The target was a putative zinc ribbon domain-containing protein from Flavobacteriaceae; the sequence used may be one domain of it. The binder was a minibinder of 94 residues, built largely from helices. Every structure and every binding outcome reported here was computed by a predictive model; none was measured in the laboratory.

Target sequence: METIRTSKFCQSCGMPMKKDPQHGGLNKDGTKSADYCSYCYVNGEFTFKGNAKEMQAFCKEKMIEQGSSKFLAWLFTRSIPWLSRWRTKGK

Starting binder sequence: DNLILKQAKKYAKLFKKKYKDIIKKMDDAIKEAKKNRKDIKKAKKILDKAFKLFFKKIEKFAKDNGLSEEVIDALLLLLIRKYKYLYFEIIDNN

Modelled complex:
Amino acid sequence: METIRTSKFCQSCGMPMKKDPQHGGLNKDGTKSADYCSYCYVNGEFTFKGNAKEMQAFCKEKMIEQGSSKFLAWLFTRSIPWLSRWRTKGK
Amino acid sequence: DNLILKQAKKYAKLFKKKYKDIIKKMDDAIKEAKKNRKDIKKAKKILDKAFKLFFKKIEKFAKDNGLSEEVIDALLLLLIRKYKYLYFEIIDNN
Repeated sequence: METIRTSKFCQSCGMPMKKDPQHGGLNKDGTKSADYCSYCYVNGEFTFKGNAKEMQAFCKEKMIEQGSSKFLAWLFTRSIPWLSRWRTKGK
Repeated sequence: DNLILKQAKKYAKLFKKKYKDIIKKMDDAIKEAKKNRKDIKKAKKILDKAFKLFFKKIEKFAKDNGLSEEVIDALLLLLIRKYKYLYFEIIDNN
């Protein structure tokens, strides 16, 4: 794919990019990230410094706090290691 | 990682072919939850039940095909992402 595309999900935490009120995280050059939400990506850097498993646990807990079932919170966060932020570190 | 993702893509296509009825059940659950957007608790219940069935069939399919845990996680990503997106669209867009 040669065209620039905006990811449907934040490639760090898995939230829908459409739900990000800032419409993407902030790159160092002041442009908006196509891949990372504003909660995860500020001034060209990730705000969350943990590994993929820690991100899974954090996101699962946040979903439960927001009223999602424990099952859905587990299910929706299980794929986090396969988001592009985390996938390349598997080498 | 590339090989794991390639296997997951192959089996995602096979799952969709073999379990068209399960895909239809997920599609129908999305429609029903949209009809109940004003009652968020009911919409969440409808979707939670549907995702449980969906996951059970994916798990059985993966087991039947001897897929590794890594392939199963990638398979879940591929099969669930559309419905995850729609879930948040319904729950957050009252």

In the starting model, helices 3 and 4 of the binder carried most of the interface, with a smaller contribution from helix 1. On helix 3, Phe51 and Phe55 lay against a greasy, aromatic patch of the target made of Phe71, Leu72, Trp74, Leu75 and Phe76, while Asp48 hydrogen-bonded to target Ser69. Helix 4 ran across a more mixed surface. Near its start, Asp73 formed a salt bridge with target Arg78, and Ala74 sat against target Trp82, as did Ile4 of helix 1. Further along, Ile80, Lys84, Tyr85 and Phe88 met the target around Phe9, Pro16 and Phe76, and Glu89 paired with target Lys18. This design was the first incumbent. In each step below, edits were made to the incumbent, and they were kept only if the result was predicted to be better.

## Step 1

Relative to the incumbent, the edits aspartate 48 to tyrosine, tyrosine 85 to aspartate and aspartate 92 to arginine seemed, by prediction, to disfavor complex formation with the target. The incumbent stayed as it was. Tyr85 had lain against target Lys8, Phe9 and Pro16; Asp85 kept only Phe9. Asp92 had rested on target Lys19, whereas Arg92 made only slight contact with Gln66. Tyr48 gave up the hydrogen bond to Ser69 but reached Ser69 and Phe71 by packing. The loss of an aromatic ring at 85 may have contributed, though the three edits were not separated.

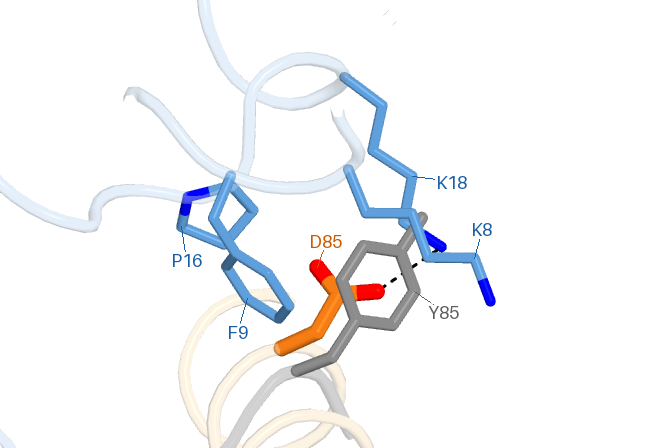
Close-up of tyrosine 85 to aspartate, with the old side chain in gray, the new one in orange and target residues Lys8, Phe9, Pro16 and Lys18 in blue. Each close-up shows one of several predicted models, with close polar atoms joined by dashes; some don't hold up in repeat predictions, and the text doesn't count them.

## Step 2

The edits aspartate 1 to serine, leucine 77 to methionine and arginine 81 to glutamine, within the binding region of the binder, were predicted to favor binding to the target. All three were carried forward into a new incumbent. On helix 4, Leu77 had packed on target Ser79 alone; Met77 touched both Ser79 and Trp82. Residue 81 stayed at the edge of target Phe9, and residue 1, in the loop before helix 1, kept a slight contact with Trp82 while losing one with Arg87. The added nonpolar contact of Met77 with Trp82 is a plausible source of the gain, but the step did not isolate it.

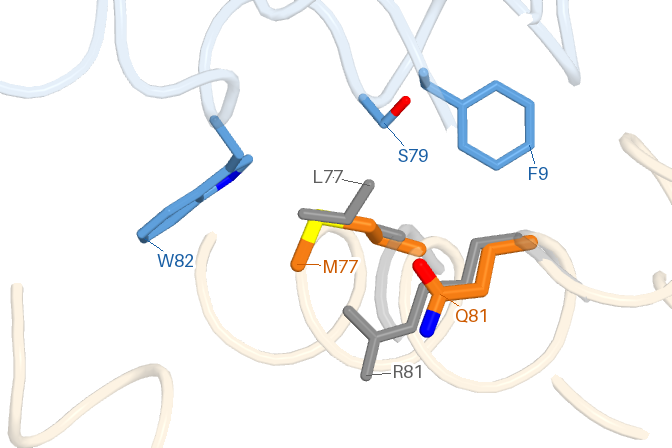
Close-up of leucine 77 to methionine and arginine 81 to glutamine, near target residues Phe9, Ser79 and Trp82.

## Step 3

Lysine 44 to glutamate, aspartate 48 to glutamate and isoleucine 72 to valine: the edited design was predicted to be probably indistinguishable from the incumbent, which was retained. On helix 3, Lys44 had hydrogen-bonded to the backbone of target Gly67, and Glu44 only grazed Ser68, Ser69 and Leu72. Glu48 kept the hydrogen bond to Ser69 and also packed on Leu72. Residue 72 had no steady contact with the target in either form. The contact gained at 48 may have offset the one lost at 44.

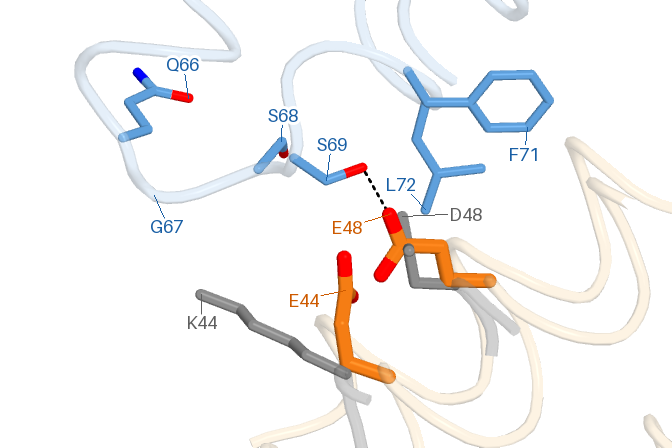
Close-up of aspartate 48 to glutamate and lysine 44 to glutamate, near target residues Gln66, Gly67, Ser68, Ser69, Phe71 and Leu72.

## Step 4

The predicted effect of alanine 74 to proline, tyrosine 87 to aspartate and phenylalanine 88 to histidine on binding, judged against the incumbent, was neutral. None of the edits was carried forward. All three residues sit on helix 4. Pro74 still packed on target Trp82. Asp87 kept the hydrogen bond to Ser68 and the contact with Leu72 but lost Phe76. Phe88 had packed on Pro16, Met63 and Phe76, while His88 packed on Gln66 and hydrogen-bonded to Ser68. Elsewhere, Lys84 lost its contacts with Phe9 and the Gly14 backbone, and Leu5 gained one with Arg87. The new polar contacts may have made up for the lost nonpolar ones.

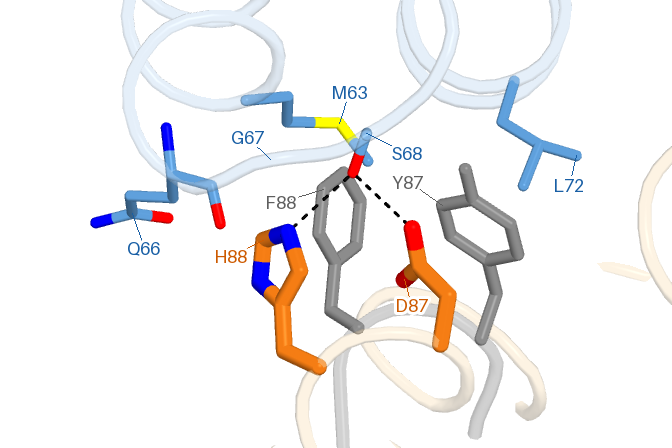
Close-up of phenylalanine 88 to histidine and tyrosine 87 to aspartate, with the old binder laid onto the new pose, near target residues Met63, Gln66, Gly67, Ser68 and Leu72.

## Step 5

Per the model, leucine 5 to valine, phenylalanine 51 to valine and glutamate 89 to lysine probably impaired recognition of the target, and the incumbent was kept. Phe51, on helix 3, had covered target Leu72, Leu75 and Phe76; the smaller Val51 reached only Leu72. Glu89, on helix 4, had formed a salt bridge with target Lys18, and Lys89 had no steady contact. Val5, on helix 1, lost a contact that had been slight to begin with. Lost nonpolar cover at 51 and lost charge pairing at 89 both offer likely reasons, and their shares cannot be told apart.

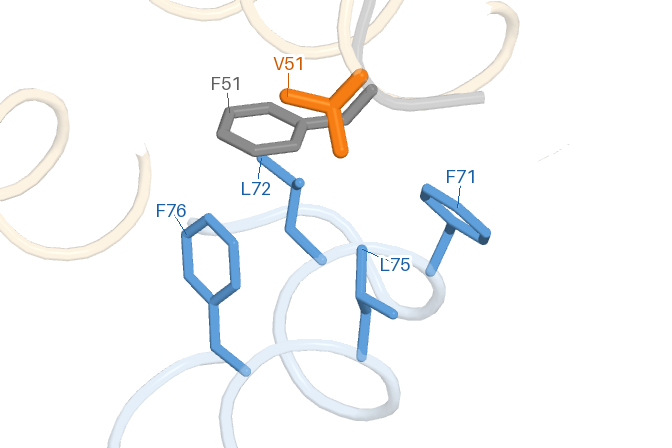
Close-up of phenylalanine 51 to valine, near target residues Phe71, Leu72, Leu75 and Phe76.

## Step 6

On the matter of lysine 84 to asparagine, made alone, binding was predicted to suffer. The incumbent was unchanged. From helix 4, Lys84 had packed on target Phe9 and Phe76, and its side chain had hydrogen-bonded to the backbone of Gly14 and Phe76. Asn84 kept only the packing on Phe76. The shorter side chain probably could not maintain the full set of contacts.

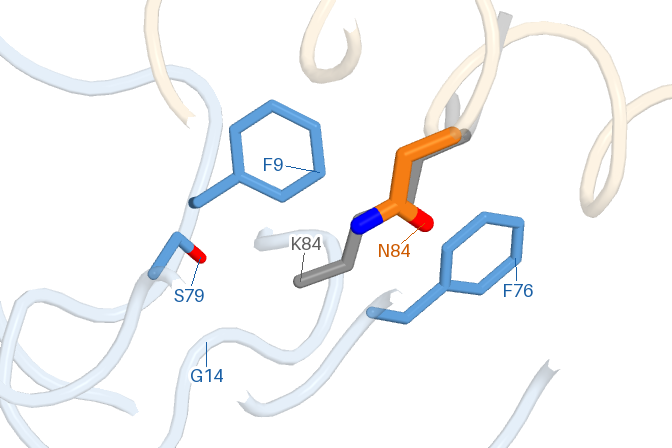
Close-up of lysine 84 to asparagine, near target residues Phe9, Gly14, Phe76 and Ser79.

## Step 7

Relative to the incumbent, leucine 5 to methionine, phenylalanine 55 to glutamine and aspartate 73 to tyrosine seemed, by prediction, to disfavor complex formation with the target, so none was adopted. Phe55, on helix 3, had packed on target Phe71, Trp74 and Leu75; Gln55 held only Trp74. Tyr73, on helix 4, exchanged the salt bridge with Arg78 for packing on Arg78, Pro81 and Trp82, plus a hydrogen bond from its backbone to Ser79. Met5 gained packing on Trp82. A polar side chain at 55 suits the greasy patch poorly, which may explain the result despite the contacts gained elsewhere.

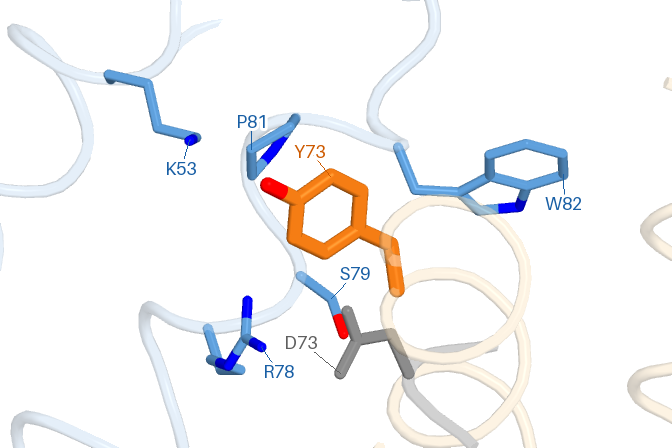
Close-up of aspartate 73 to tyrosine, near target residues Lys53, Arg78, Ser79, Pro81 and Trp82.

## Step 8

Serine 1 to isoleucine, a single edit at the edge of the binder's binding region, was predicted to disfavor binding to the target. Ser1 stayed in the incumbent. In the loop ahead of helix 1, Ser1 had made only slight contact with target Trp82, whereas Ile1 packed on both Trp82 and Arg87. The contacts therefore do not explain the result: the edit added packing and was still predicted to be worse.

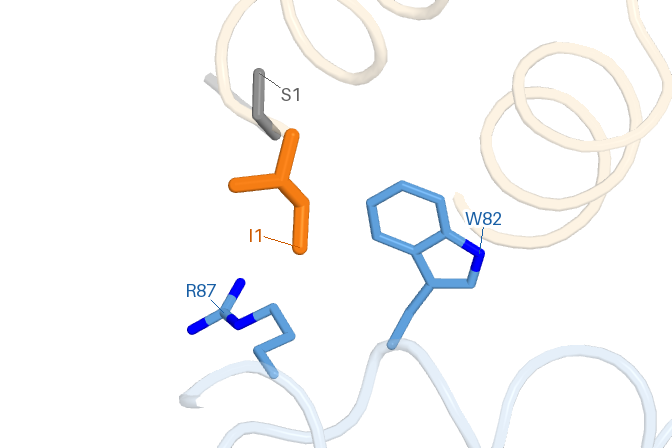
Close-up of serine 1 to isoleucine, near target residues Trp82 and Arg87.

## Step 9

Lysine 9 to arginine, aspartate 39 to asparagine and isoleucine 72 to valine: this design was predicted to be probably indistinguishable from the incumbent, which was retained. Residue 9 lies on helix 1, residue 39 in a loop and residue 72 on helix 4. None had a steady contact with the target before or after the edits. With conservative changes away from the interface, little effect would be expected.

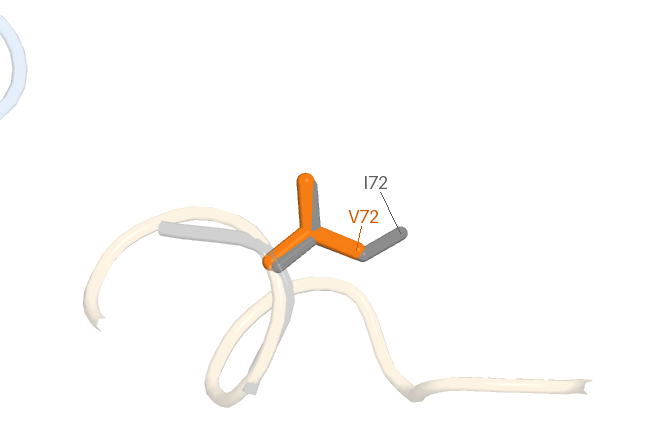
Close-up of isoleucine 72 to valine, with no target residue close enough to be drawn.

## Step 10

The predicted effect of aspartate 73 to phenylalanine, leucine 76 to phenylalanine and aspartate 92 to asparagine on binding, judged against the incumbent, was a reduction. The incumbent stood. Phe73 packed on target Arg78 and Trp82 but gave up the salt bridge with Arg78. Phe76 made only slight contact with Arg78, on which Leu76 had packed. Asn92 lost the salt bridge with Lys19. Ile4 and Ala74 also came away from Trp82. The loss of two acidic partners for basic target residues may have mattered, but the edits were not tested apart.

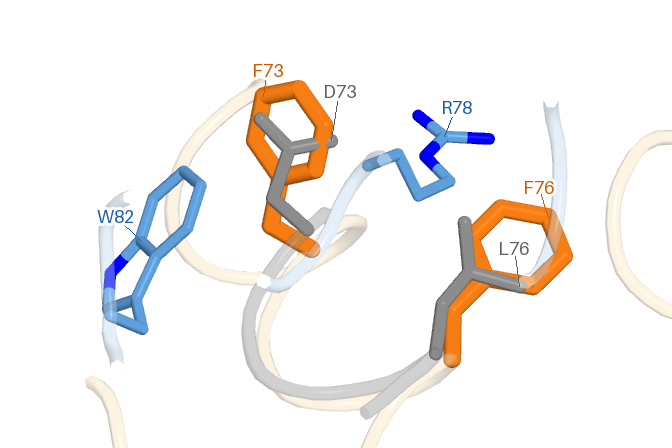
Close-up of aspartate 73 to phenylalanine and leucine 76 to phenylalanine, near target residues Arg78 and Trp82.

## Step 11

Per the model, phenylalanine 55 to leucine, glutamate 70 to lysine and lysine 84 to aspartate probably impaired recognition of the target, and by a large margin. Nothing was carried forward. Leu55 kept target Phe71 and Trp74 but lost Leu75. Asp84 still packed on Phe9 and Phe76 but lost the hydrogen bonds to the backbone of Gly14 and Phe76. Residue 70 barely met Trp82 in either form. The lost hydrogen bonds at 84 are a likely contributor, since asparagine there had also been predicted to be worse, but the size of the drop cannot be assigned to one edit.

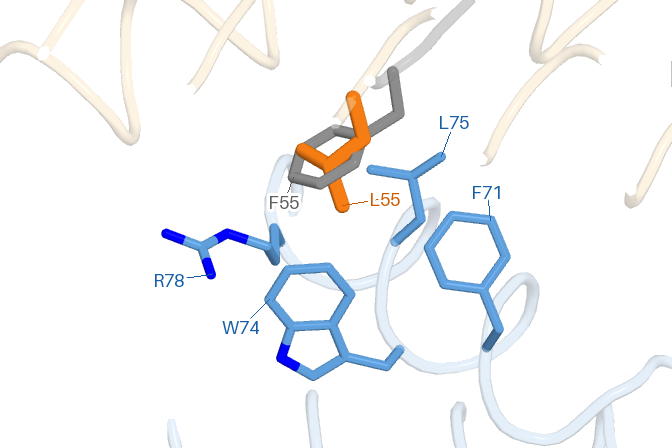
Close-up of phenylalanine 55 to leucine, near target residues Phe71, Trp74, Leu75 and Arg78.

## Step 12

On the matter of leucine 14 to glutamate, aspartate 48 to glutamate and leucine 67 to isoleucine, binding was predicted to be unaffected, and the incumbent was kept. Residues 14, on helix 1, and 67, in a loop, had no steady contact with the target in either form. Glu48 again held Ser69 by a hydrogen bond and added packing on Leu72, while Lys44 lost its hydrogen bond to the Gly67 backbone. As in step 3, a gain and a loss on helix 3 may have balanced.

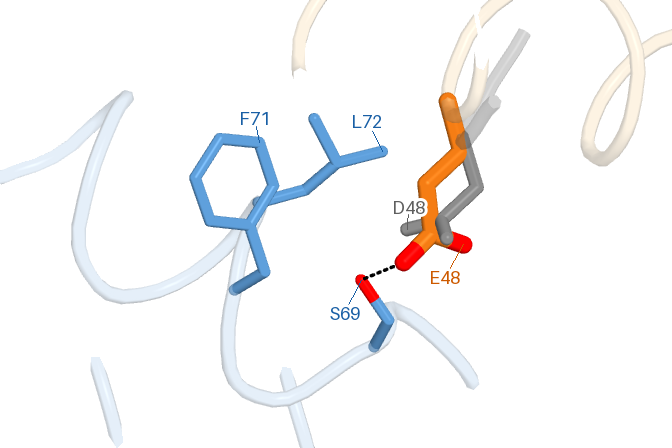
Close-up of aspartate 48 to glutamate, near target residues Ser69, Phe71 and Leu72.

## Step 13

Relative to the incumbent, aspartate 73 to serine, tested alone, seemed, by prediction, to favor complex formation with the target. Ser73 was carried forward, joining Ser1, Met77 and Gln81 in a new incumbent. On helix 4, Asp73 had formed a salt bridge with target Arg78; Ser73 instead hydrogen-bonded to Trp82. A small, uncharged polar residue may suit the space beside Trp82 better than an acid, even at the cost of the charge pair.

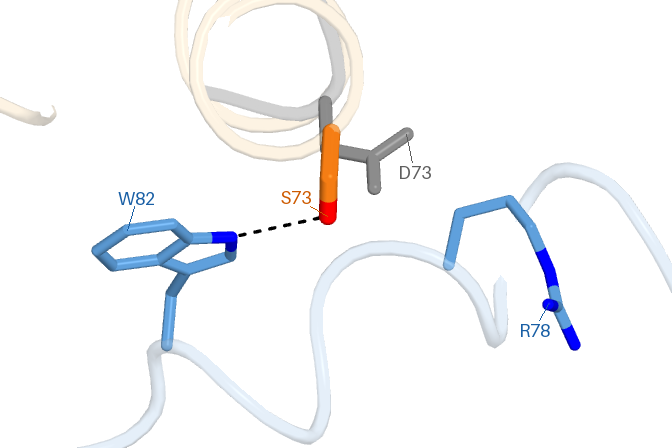
Close-up of aspartate 73 to serine, near target residues Arg78 and Trp82.

## Step 14

Aspartate 48 to glutamate, a lone edit within the binding region of the binder, was predicted to have a neutral influence on binding to the target. Asp48 stayed. Glu48 kept the hydrogen bond to target Ser69 and packed on Leu72, and Gln81 gained a hydrogen bond to Ser79. Both side chains are acidic and both held Ser69, which probably accounts for their equivalence.

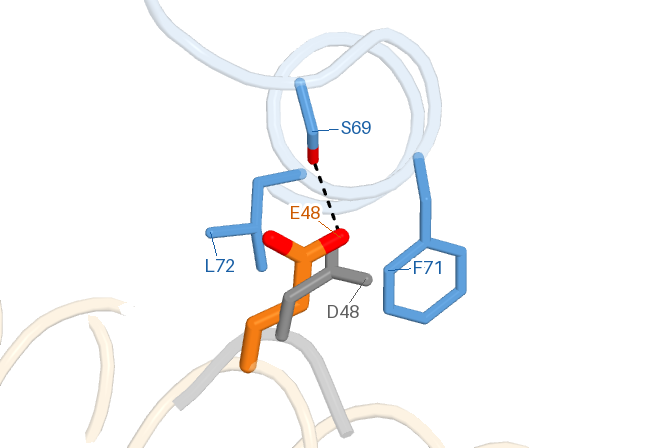
Close-up of aspartate 48 to glutamate, made alone, near target residues Ser69, Phe71 and Leu72.

## Step 15

Leucine 5 to methionine, aspartate 48 to glutamate and leucine 67 to isoleucine: the result was predicted to be probably indistinguishable from the incumbent, which did not change. Met5 packed on target Trp82, where Leu5 had only skimmed Arg87. Glu48 behaved as before, and residue 67 remained out of reach of the target. Phe55 lost its contact with Leu75. The small gains and losses may have canceled out.

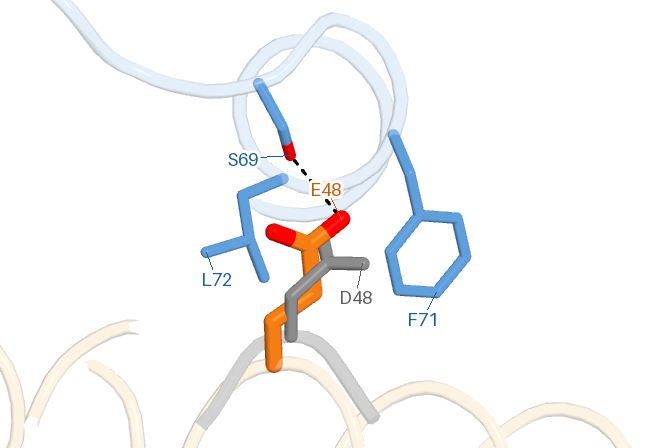
Close-up of aspartate 48 to glutamate, made alongside edits at 5 and 67, near target residues Ser69, Phe71 and Leu72.

## Step 16

The predicted effect of leucine 14 to glutamate, leucine 53 to glutamate and serine 73 to aspartate on binding, judged against the incumbent, was a reduction. Ser73 was retained. Residues 14 and 53 had no steady contact with the target before or after. Asp73 restored the salt bridge with target Arg78 and lost the hydrogen bond to Trp82. The return of the acid at 73 probably contributed, in line with step 13, although an effect of the other two edits on the binder itself cannot be excluded.

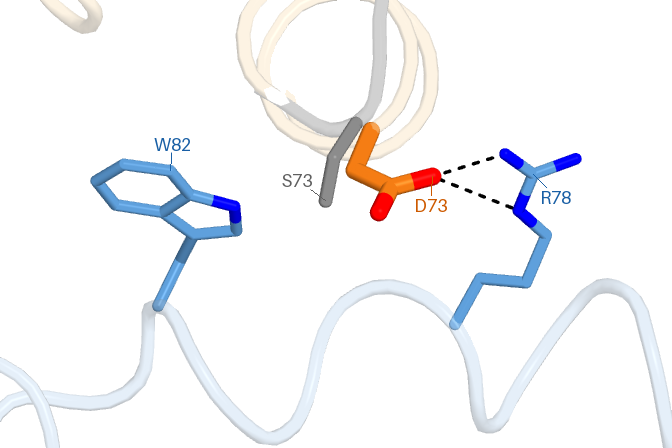
Close-up of serine 73 to aspartate, near target residues Arg78 and Trp82.

## Step 17

Per the model, lysine 44 to tyrosine, phenylalanine 55 to tyrosine and glutamate 89 to lysine probably impaired recognition of the target, and the incumbent was kept. Tyr44 lost the hydrogen bond to the Gly67 backbone and made only slight contact with Gln66 and Gly67. Tyr55 still packed on Phe71, Trp74 and Leu75. Lys89 lost the salt bridge with target Lys18, and neighboring Tyr85 lost its contact with the same lysine. Placing a positive charge near Lys18 was probably unfavorable, though the edits came together.

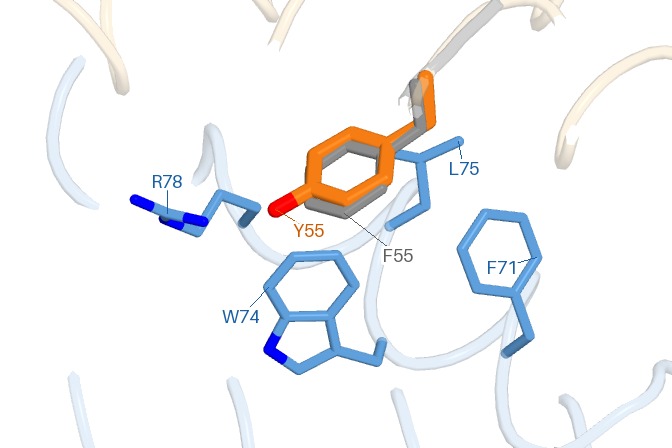
Close-up of phenylalanine 55 to tyrosine, near target residues Phe71, Trp74, Leu75 and Arg78.

## Step 18

On the matter of alanine 74 to asparagine, made alone, binding was predicted to suffer, and Ala74 remained. On helix 4, both Ala74 and Asn74 packed on target Trp82. Around the edit, however, Ser73 lost its hydrogen bond to Trp82 and Met77 lost its packing there, while Glu69 gained a salt bridge with Arg78 and Glu70 packed on Trp82. The larger, polar side chain may have disturbed its neighbors' hold on Trp82.

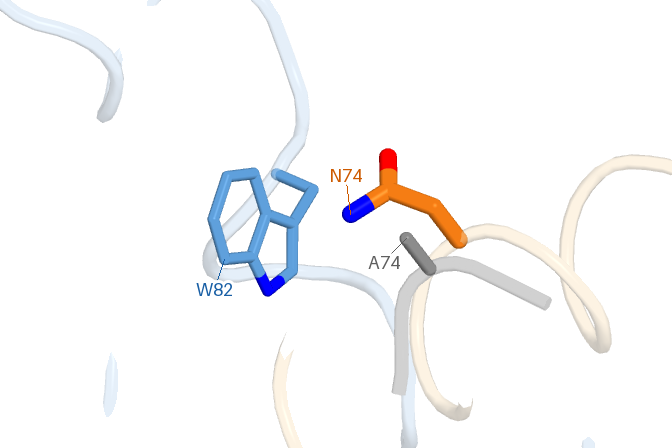
Close-up of alanine 74 to asparagine, near target residue Trp82.

## The final design

The best design overall was the incumbent set in step 13. It differed from the start by four edits: aspartate 1 to serine, aspartate 73 to serine, leucine 77 to methionine and arginine 81 to glutamine. It was predicted to bind far better than the starting design, through a confidently modelled interface.

Final binder sequence: SNLILKQAKKYAKLFKKKYKDIIKKMDDAIKEAKKNRKDIKKAKKILDKAFKLFFKKIEKFAKDNGLSEEVISALLMLLIQKYKYLYFEIIDNN

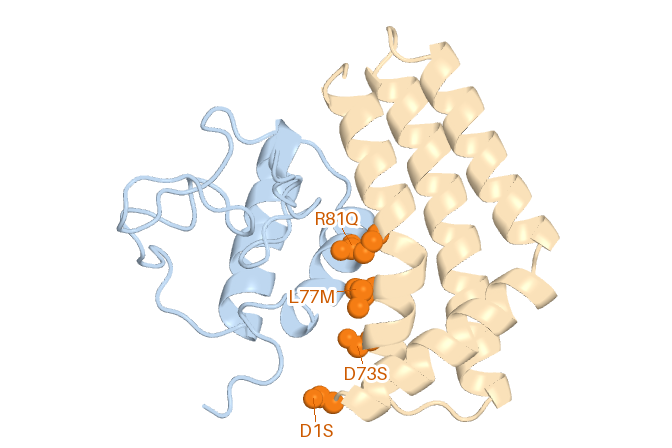
The whole final complex, with the target in pale blue, the binder in pale orange and the side chains that differ from the start shown as orange spheres.

## What this target wants from a binder

The predictions favor a nonpolar helix 3 face against target Phe71, Leu72, Trp74, Leu75 and Phe76. Phenylalanine was the best residue seen at 51 and 55: valine at 51, and glutamine, leucine or tyrosine at 55, all appeared in weaker designs, though always alongside other edits. At 48, an acid that holds Ser69 is favored, and aspartate and glutamate served equally well.

Around Trp82, the predictions favor small residues at 73 and 74. Serine at 73 was better than aspartate when tested alone, and the bulky aromatics tried there came in weaker designs. Alanine at 74 was better than asparagine, while proline was tolerated in a neutral combination. Methionine at 77 came in with a gain shared by two other edits, so its own value is likely but unproven. More packing was not always better, as isoleucine at position 1 showed.

At 84, a lysine that reaches Phe9, Phe76 and the Gly14 backbone is favored; asparagine alone was worse, and aspartate was part of the largest predicted drop. Near target Lys18 and Lys19, acids at 89 and 92 are the safer choice, since every design that replaced either one was predicted to be weaker, although never in isolation. Tyrosine at 85 also looks worth keeping, on the evidence of one combined step.

The things to avoid, then, are polar or undersized residues against the greasy patch, basic residues facing Lys18 and Lys19, and bulk beside Trp82 at 73. Changes at 9, 39, 67 and 72, which had no steady contact with the target, appeared only in neutral combinations and offer little predicted leverage.